Side-chain replacements in a minibinder against a probable chorismate pyruvate-lyase

Target, a probable chorismate pyruvate-lyase from a Methylococcaceae bacterium (possibly one domain of it): MPQSYLFKRDPQWIAPISIRYKTLPDTLQSWLHENNSLTQRLRREWGEVRVQVLFEGWRVPFLSEQKKLTLPQKRLCLVREVLLYGNNVPLILARTVIPRATLNATHGHLGRLGTRPLGEILFSSPSLARQWLAISYVVPYCLKAPQMAFPTAMPTPLWGRCTRYSLQHQPILVSEFFLPNLIQT

Starting binder, 64 residues: MMTYEEMKEAQSEVLAGLIEHLNWEAAKKPSGKLSKEEVEFISQPYLNVVDQIYEEYKEDQAAQ

Predicted complex (target, then binder):
């Protein structure tokens, strides 16, 4: 069973200060620093939001994800990988790692999302707290993403972020990678 | 279970991607050249992945 349908390997994480990201496109920087729901912003700027579920199931997270969630090695988590569309344009690849304790604390709701955006559940919860955020990227070799997310070949890294949230006092890890159509306006 | 040869091949593929990226950016310049700072900025993400591939290989070997 593959660990991911999006990635061949663990995405890279970089402390923001170790990257001179002022040279990244302004649009990309704006999305990297969005403090509110990406789903709400996507709806506002692009219109109808649609979720395509690429994978959802119990898997051992990548080693870096296990460390970021402070989990014992090889512990199964509910992993969800989706492609977010705005106005039928593919814009965001998202990977969520949900420990069993977090799923239990939310009464299974996070495991029954279907095609609903995760952000609607997370940002409606009064217990949600963002614990930290790191800049992330995936170099071309490491990406498996569906061909329809990349209508033209791009020889550049895919940039995103990894956020650890606390929800009902349990951790959840959400990674979001911003596709070329989103950062080219 | 990644072998040493598979690890080296993955590193080589990442570096091939770096060369492609550098060429793509250089082609946009009138001079056809990137500054030292531009090369360093573009390269660092790929070099970090090269290092990570090796570290994961070492950790995998040590866990046996």
């Amino acid at each position: 069973m593959p660990q991911s349908y999006l990635f061949k390997r663990d995405p890279q994480w970089i402390a923001p200060i170790s990257i001179r990201y002022k040279t990244l496109p302004d649009t990309l920087q704006s999305w990297l620093h969005e403090n509110n729901s990406l789903t709400q912003r996507l709806r506002r700027e692009w219109g109808e939001v649609r979720v395509q579920v690429l994978f959802e199931g119990w898997r051992v997270p990548f080693l870096s994800e296990q460390k970021k969630l402070t989990l014992p090695q090889k512990r199964l988590c509910l992993v969800r990988e989706v492609l977010l569309y705005g106005n039928n344009v593919p814009l965001i690849l998202a990977r969520t790692v949900i420990p069993r304790a977090t799923l239990n604390a939310t009464h299974g709701h996070l495991g029954r999302l279907g095609t609903r955006p995760l952000g609607e559940i997370l940002f409606s919860s009064p217990s949600l707290a963002r614990q930290w955020l790191a800049i992330s990227y995936v170099v071309p070799y490491c990406l498996k993403a569906p061909q329809m997310a990349f209508p033209t070949a791009m020889p550049t890294p895919l940039w995103g972020r990894c956020t650890r949230y606390s929800l009902q006092h349990q951790p959840i890890l959400v990674s979001e990678f911003f596709l070329p159509n989103l950062i080219q306006t | 279970m990644m072998t040493y040869e598979e690890m080296k091949e993955a590193q080589s593929e990442v570096l091939a991607g770096l060369i492609e990226h550098l060429n793509w950016e250089a082609a946009k310049k009138p001079s056809g050249k990137l500054s030292k700072e531009e090369v360093e900025f573009i390269s660092q993400p790929y070099l970090n992945v090269v290092d990570q591939i090796y570290e994961e290989y070492k950790e995998d070997q040590a866990a046996q």

The site took in the target's R9 and Q12, the stretch from Y137 to Y141, and the proline-rich loop around P155 and P157, with W159 just beyond. The binder's first helix lay against Y141 and that loop, while its second ran past W159, Y137 and V139 toward Q12 and R9. All structures and binding effects here were computed, and none has been tested experimentally. Each round made replacements in the template, meaning the best binder up to that point.

Round 1 tried Y46L in the second helix. The binder's Y46 rested against the target's V139, P140 and P157 and hydrogen-bonded to the backbone of P155. The change was predicted to hurt binding badly. The variant had no reliable placement on the target, so there were no new contacts to read. Leucine is hydrophobic, but it probably lacked the reach and the flat face that let a tyrosine lie against prolines.

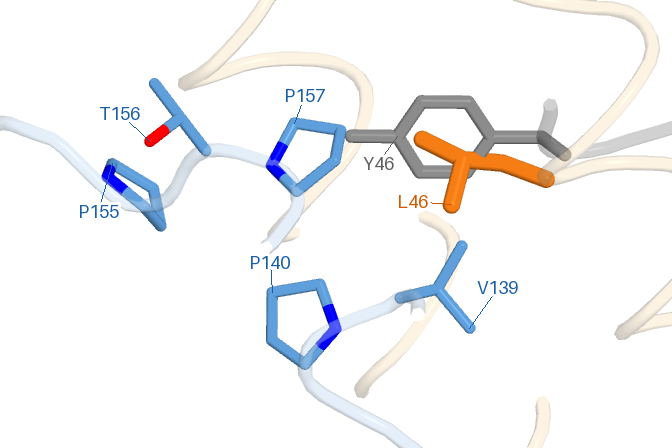
Y46L near the target's V139, P140, P155 and P157, with the old side chain in gray, the new one in orange and target residues in blue. Throughout, dashed lines are the polar contacts of just the one model drawn; the text counts only contacts that most of the models share.

Round 2 went back to the starting template with Y46F, removing only the hydroxyl that bonded to the target's P155. Predicted affinity weakened, though less than with leucine. F46 still touched V139 and P157 but lost P140 and the hydrogen bond. The binder's H21 and W24 also came off P155, and new contacts elsewhere, such as F41 with the target's W159, did not compensate. The ring seemed to do much of the work, with the hydroxyl helping to seat it.

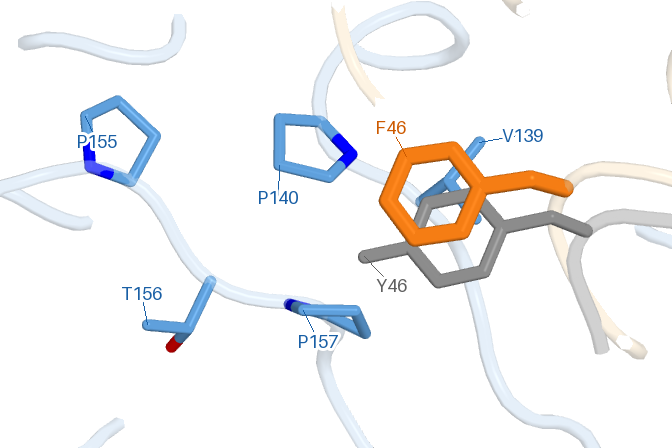
Y46F with the target's V139, P140, P155 and P157.

Round 3 combined Y46N with N48Q, replacing both the tyrosine that lay against the target's prolines and the asparagine that hydrogen-bonded to its Y137. With both present, the binder's hold was expected to loosen greatly. No dependable pose emerged. Trading the ring for a small polar group could have been enough, so this said little about glutamine at 48.

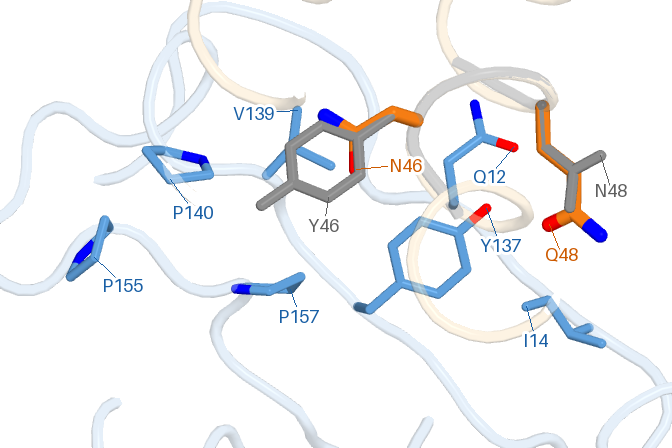
Y46N and N48Q, laid onto the template's pose, near the target's Y137, V139, P140 and P157.

Round 4 made G17I in the first helix and E56D in the second. G17 only grazed the target's P155, while E56 formed a salt bridge with R9 and sat close to the like-charged D10. According to the structural model, the pair decreased binding. I17 reached P140 and Y141 and D56 kept the salt bridge, but the binder's H21 and W24 left P155, and Q52 lost its hydrogen bond to Q12. A branched side chain in glycine's place may have propped the helix away from the loop, though the shorter acid could also have contributed.

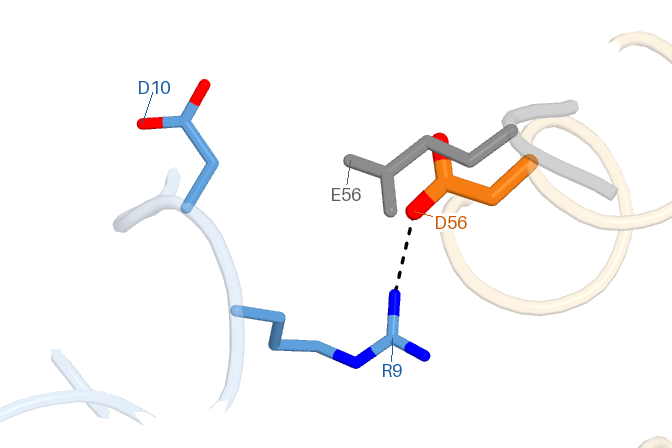
E56D beside the target's R9 and D10.

Round 5 paired E20Q with I53N. The binder's E20 had leaned on the target's P155, and I53 on R9. The predicted binding call was a loss. Q20 touched M154 and N53 hydrogen-bonded to R9, but the binder shifted, with H21 and W24 leaving P155 and P45 losing its backbone hydrogen bond to Y137. An exposed hydrogen bond may have been a poor trade for isoleucine's nonpolar surface, although the two replacements were not separated.

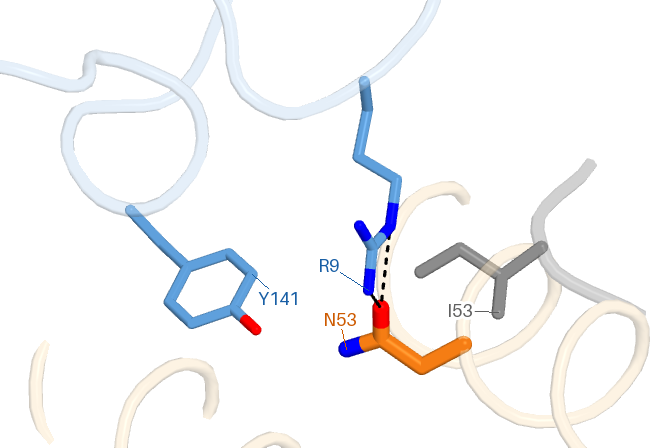
I53N with the target's R9 and Y141.

Round 6 tried A10F and Q44N. The binder's A10 sat against the target's Y141, and Q44 just brushed Y137. Under this variant, the modelled interaction was strongly disfavoured. F10 still met Y141, while N44 had no stable partner. The pose moved, again costing the H21 and W24 contacts with P155 and the backbone bond from P45 to Y137. A ring may have been too bulky for the space alanine occupied, but Q44N could not be excluded.

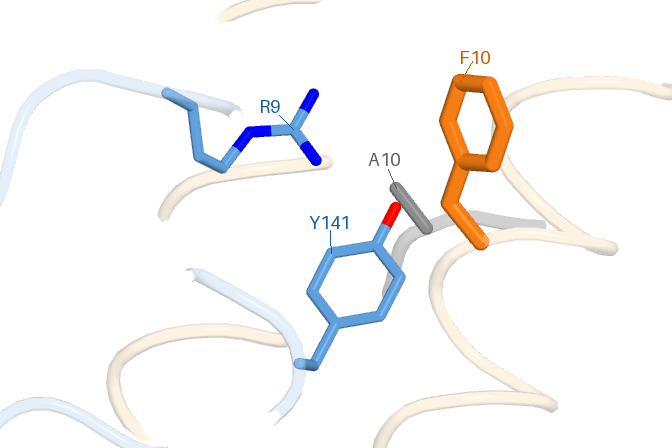
A10F next to the target's R9 and Y141.

Round 7 made Y46T, putting threonine where tyrosine had spanned the target's V139, P140, P157 and the P155 backbone. This change hurt predicted binding severely. T46 made only a faint contact with V139. Threonine has a hydroxyl too, but on a side chain that was presumably far too short to reach the same backbone or cover the prolines.

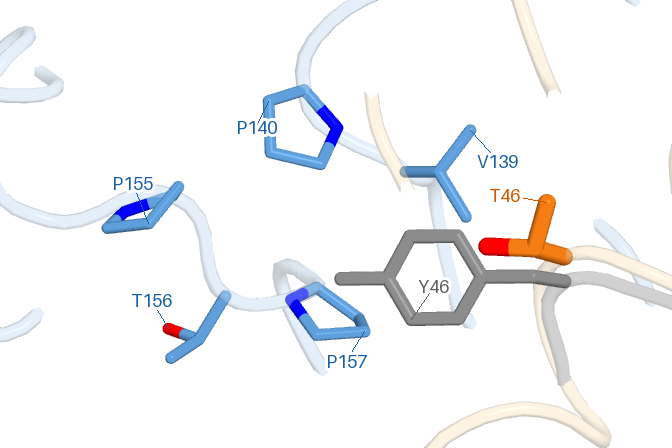
Y46T with the target's V139, P140, P155 and P157.

Round 8 replaced two neighbours, with P45V and Y46W. The binder's P45 contacted the target's Y137 and W159 and hydrogen-bonded to Y137 through its backbone, next to Y46 and its contacts with V139 and the prolines. Affinity was computed to weaken sharply. The model could not settle on a bound arrangement. Tryptophan may have been too wide for the tyrosine's place, or the beta-branched valine may have suited the helix poorly.

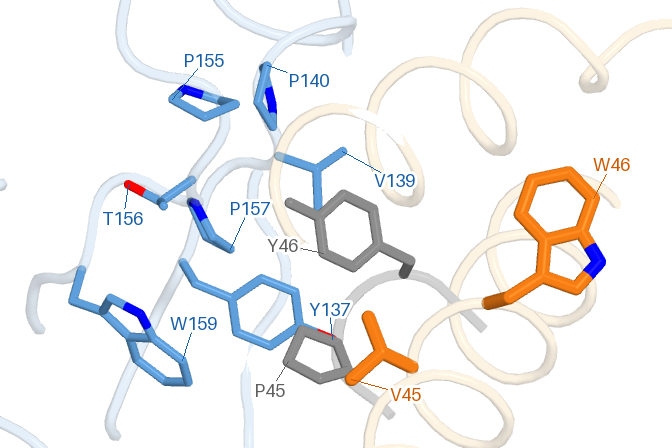
P45V and Y46W, laid onto the template's pose, near the target's Y137, V139, P157 and W159.

Round 9 introduced Q52K and E56M, where the binder had a hydrogen bond to the target's Q12 and a salt bridge to R9. With those two in place, the predicted hold loosened drastically. There was no trustworthy pose to inspect. Methionine cannot form a salt bridge, and lysine added positive charge in the neighbourhood of R9, so electrostatics was a plausible cause, without singling out either replacement.

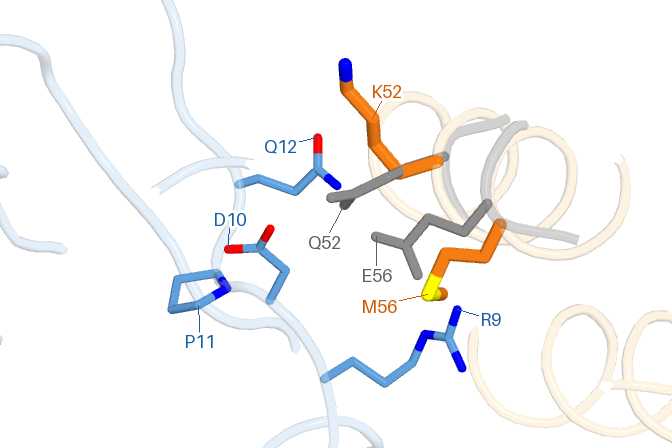
Q52K and E56M, laid onto the template's pose, near the target's R9, D10 and Q12.

Round 10 tried I53W, still on the starting binder, where I53 touched only the target's R9. According to the model, it increased binding, and the variant became the template. W53 kept R9 and also reached Y141 and C142. The binder's M2 picked up R9 and E20 met M154, although H21 lost P155 and P157, and W24 lost P155. The broad indole probably filled open space between the arginine and the tyrosine, and such rings pack well against both. It also showed that losing those P155 contacts need not mean a weaker prediction.

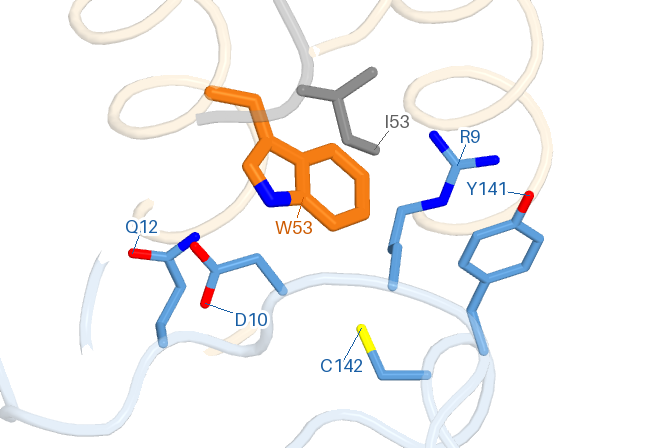
I53W with the target's R9, Y141 and C142.

Round 11 made P45L on the W53 template, in which P45 touched the target's Y137, P157 and W159 and kept its backbone bond to Y137. The computed call was a large loss. The binder had no convincing position on the target, leaving no contacts to explain why. In this background, the larger and more flexible leucine may have been hard to accommodate.

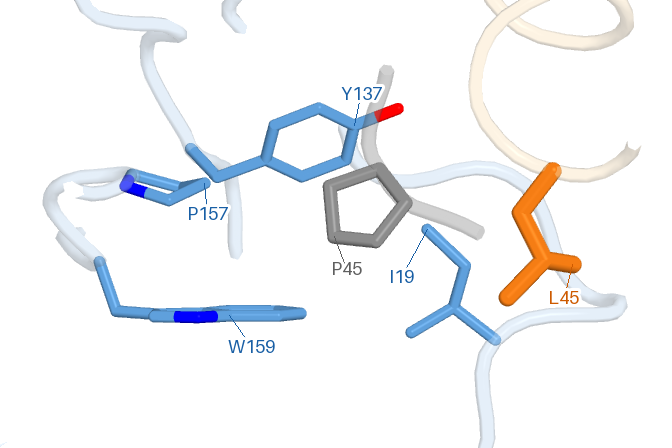
P45L, laid onto the template's pose, near the target's I19, Y137, P157 and W159.

Round 12 combined W24Y with P45L on the same template. The binder's W24 lay on the target's M154 and T156, and P45 on Y137, P157 and W159. Under this variant, the predicted interaction was favoured, and both replacements joined W53 in the template. The pose shifted, with Y24 on P155 and T156, and L45 on Y137 and W159 with the backbone bond intact. The binder's H21 regained P157, F41 met W159 and E56 bridged to R9, while E20 left M154.

Since W24Y was the only difference from round 11, leucine's effect at 45 depended on the residue at 24. The smaller ring perhaps let the binder settle where leucine fitted. W24Y was never tried alone, so whether it needed the leucine remained open.

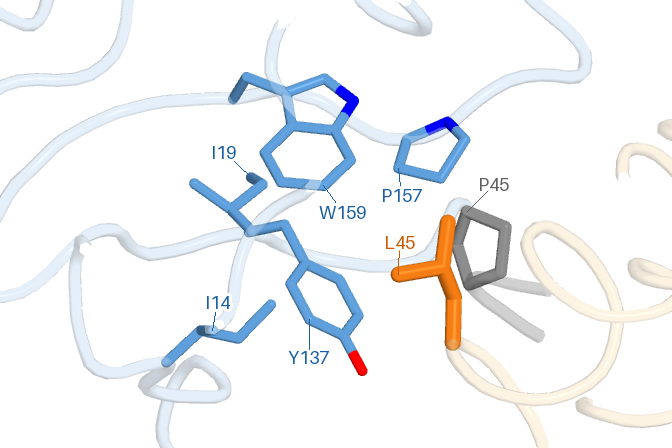
P45L with the target's I14, Y137, P157 and W159.

Round 13 applied V14I and L45A to that template. The binder's V14 touched the target's Y141, and L45 lay against Y137 and W159. The change was predicted to hurt binding heavily. I14 stayed on Y141, but A45 kept only its packing with Y137, losing W159 and the backbone bond. The binder shifted so that H21 and F41 met Y137, while A10 left Y141, H21 left T156 and Y24 left P155. Alanine was probably too small to span the two aromatics, though the added bulk at 14 may have mattered too.

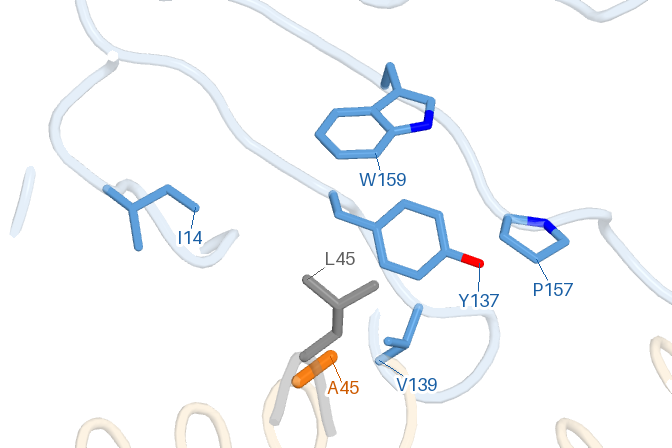
L45A with the target's Y137, V139, P157 and W159.

Round 14 tried L45W, enlarging the template's side chain against the target's Y137 and W159. Modelled affinity fell steeply. No credible pose was found. An indole probably needed more room than this spot offered, since the binder's backbone was already close enough to hydrogen-bond to Y137.

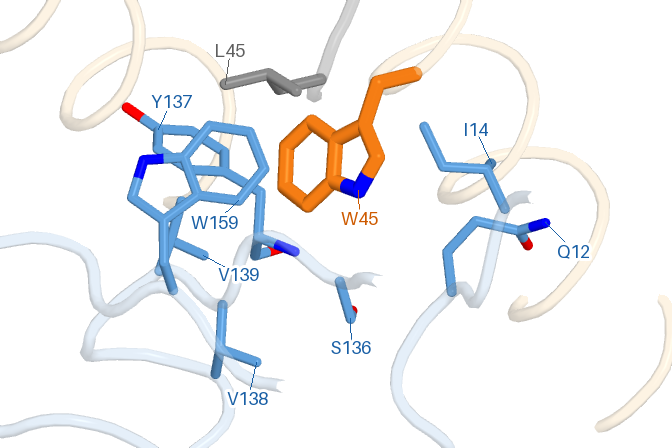
L45W near the target's Y137, V139 and W159.

Round 15 made A10W, at the first-helix alanine facing the target's Y141. With it present, the binder's hold was expected to loosen a great deal. W10 touched both R9 and Y141, so the contacts alone did not explain the result. The binder's W53 already used those residues, and crowding was one possibility. Phenylalanine had also been part of a poor variant before W53 arrived, which suggested a more general dislike of bulk at 10.

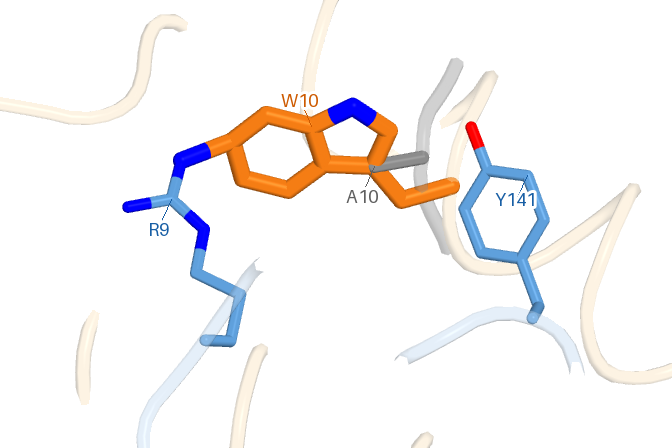
A10W beside the target's R9 and Y141.

Round 16 tried E20A, where the template's E20 now made only glancing contact with the target's P155. The model left binding essentially unaffected, and the template was kept. A20 skimmed P155 in the same way, which implied that the glutamate contributed little in this pose.

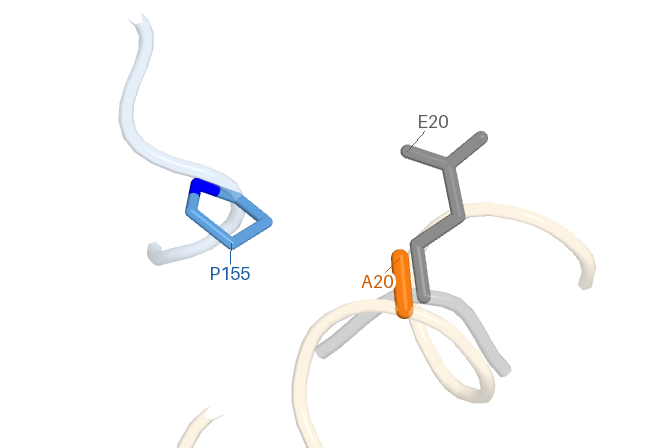
E20A next to the target's P155.

The best design was the round 12 binder, carrying W24Y, P45L and I53W. It was predicted to bind far better than the start, with a confidently modelled interface.

Final binder: MMTYEEMKEAQSEVLAGLIEHLNYEAAKKPSGKLSKEEVEFISQLYLNVVDQWYEEYKEDQAAQ

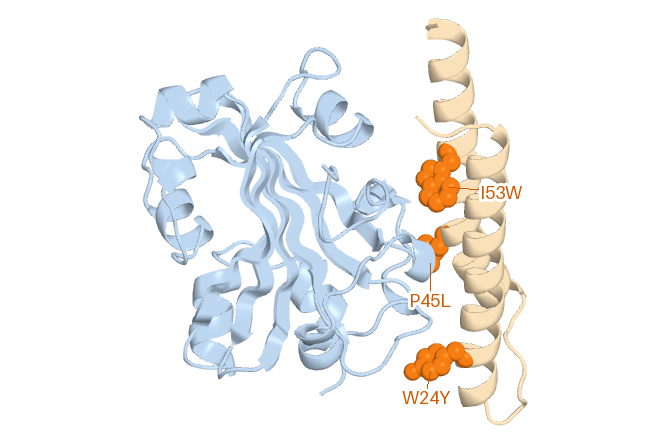
The final complex, with the target in pale blue, the binder in pale orange and the side chains that differ from the start as orange spheres.

For this target, the predictions favoured aromatic and nonpolar side chains of the right size, with polar contacts alongside. Binder position 46 wanted tyrosine against the target's V139, P140 and P157. Phenylalanine cost less than leucine or threonine, although tyrosine's hydrogen bond to P155 was not seen in the final model. Position 53 favoured tryptophan across R9, Y141 and C142. Position 45 suited a medium-sized nonpolar residue against Y137 and W159, with leucine favoured only alongside tyrosine at 24, on the P155 loop.

The best model also kept the binder's A10, E13 and V14 on the target's Y141, H21 on the loop, F41 on W159 and V49 on V139. Its polar contacts included N48 to Y137, Q52 to Q12 and E56 to R9, though none of these was probed alone. Position 20 tolerated alanine. The predictions argued against large rings at 10, tryptophan at 45 and short side chains at 46, and more tentatively against alanine at 45 or giving up Q52 and E56 together.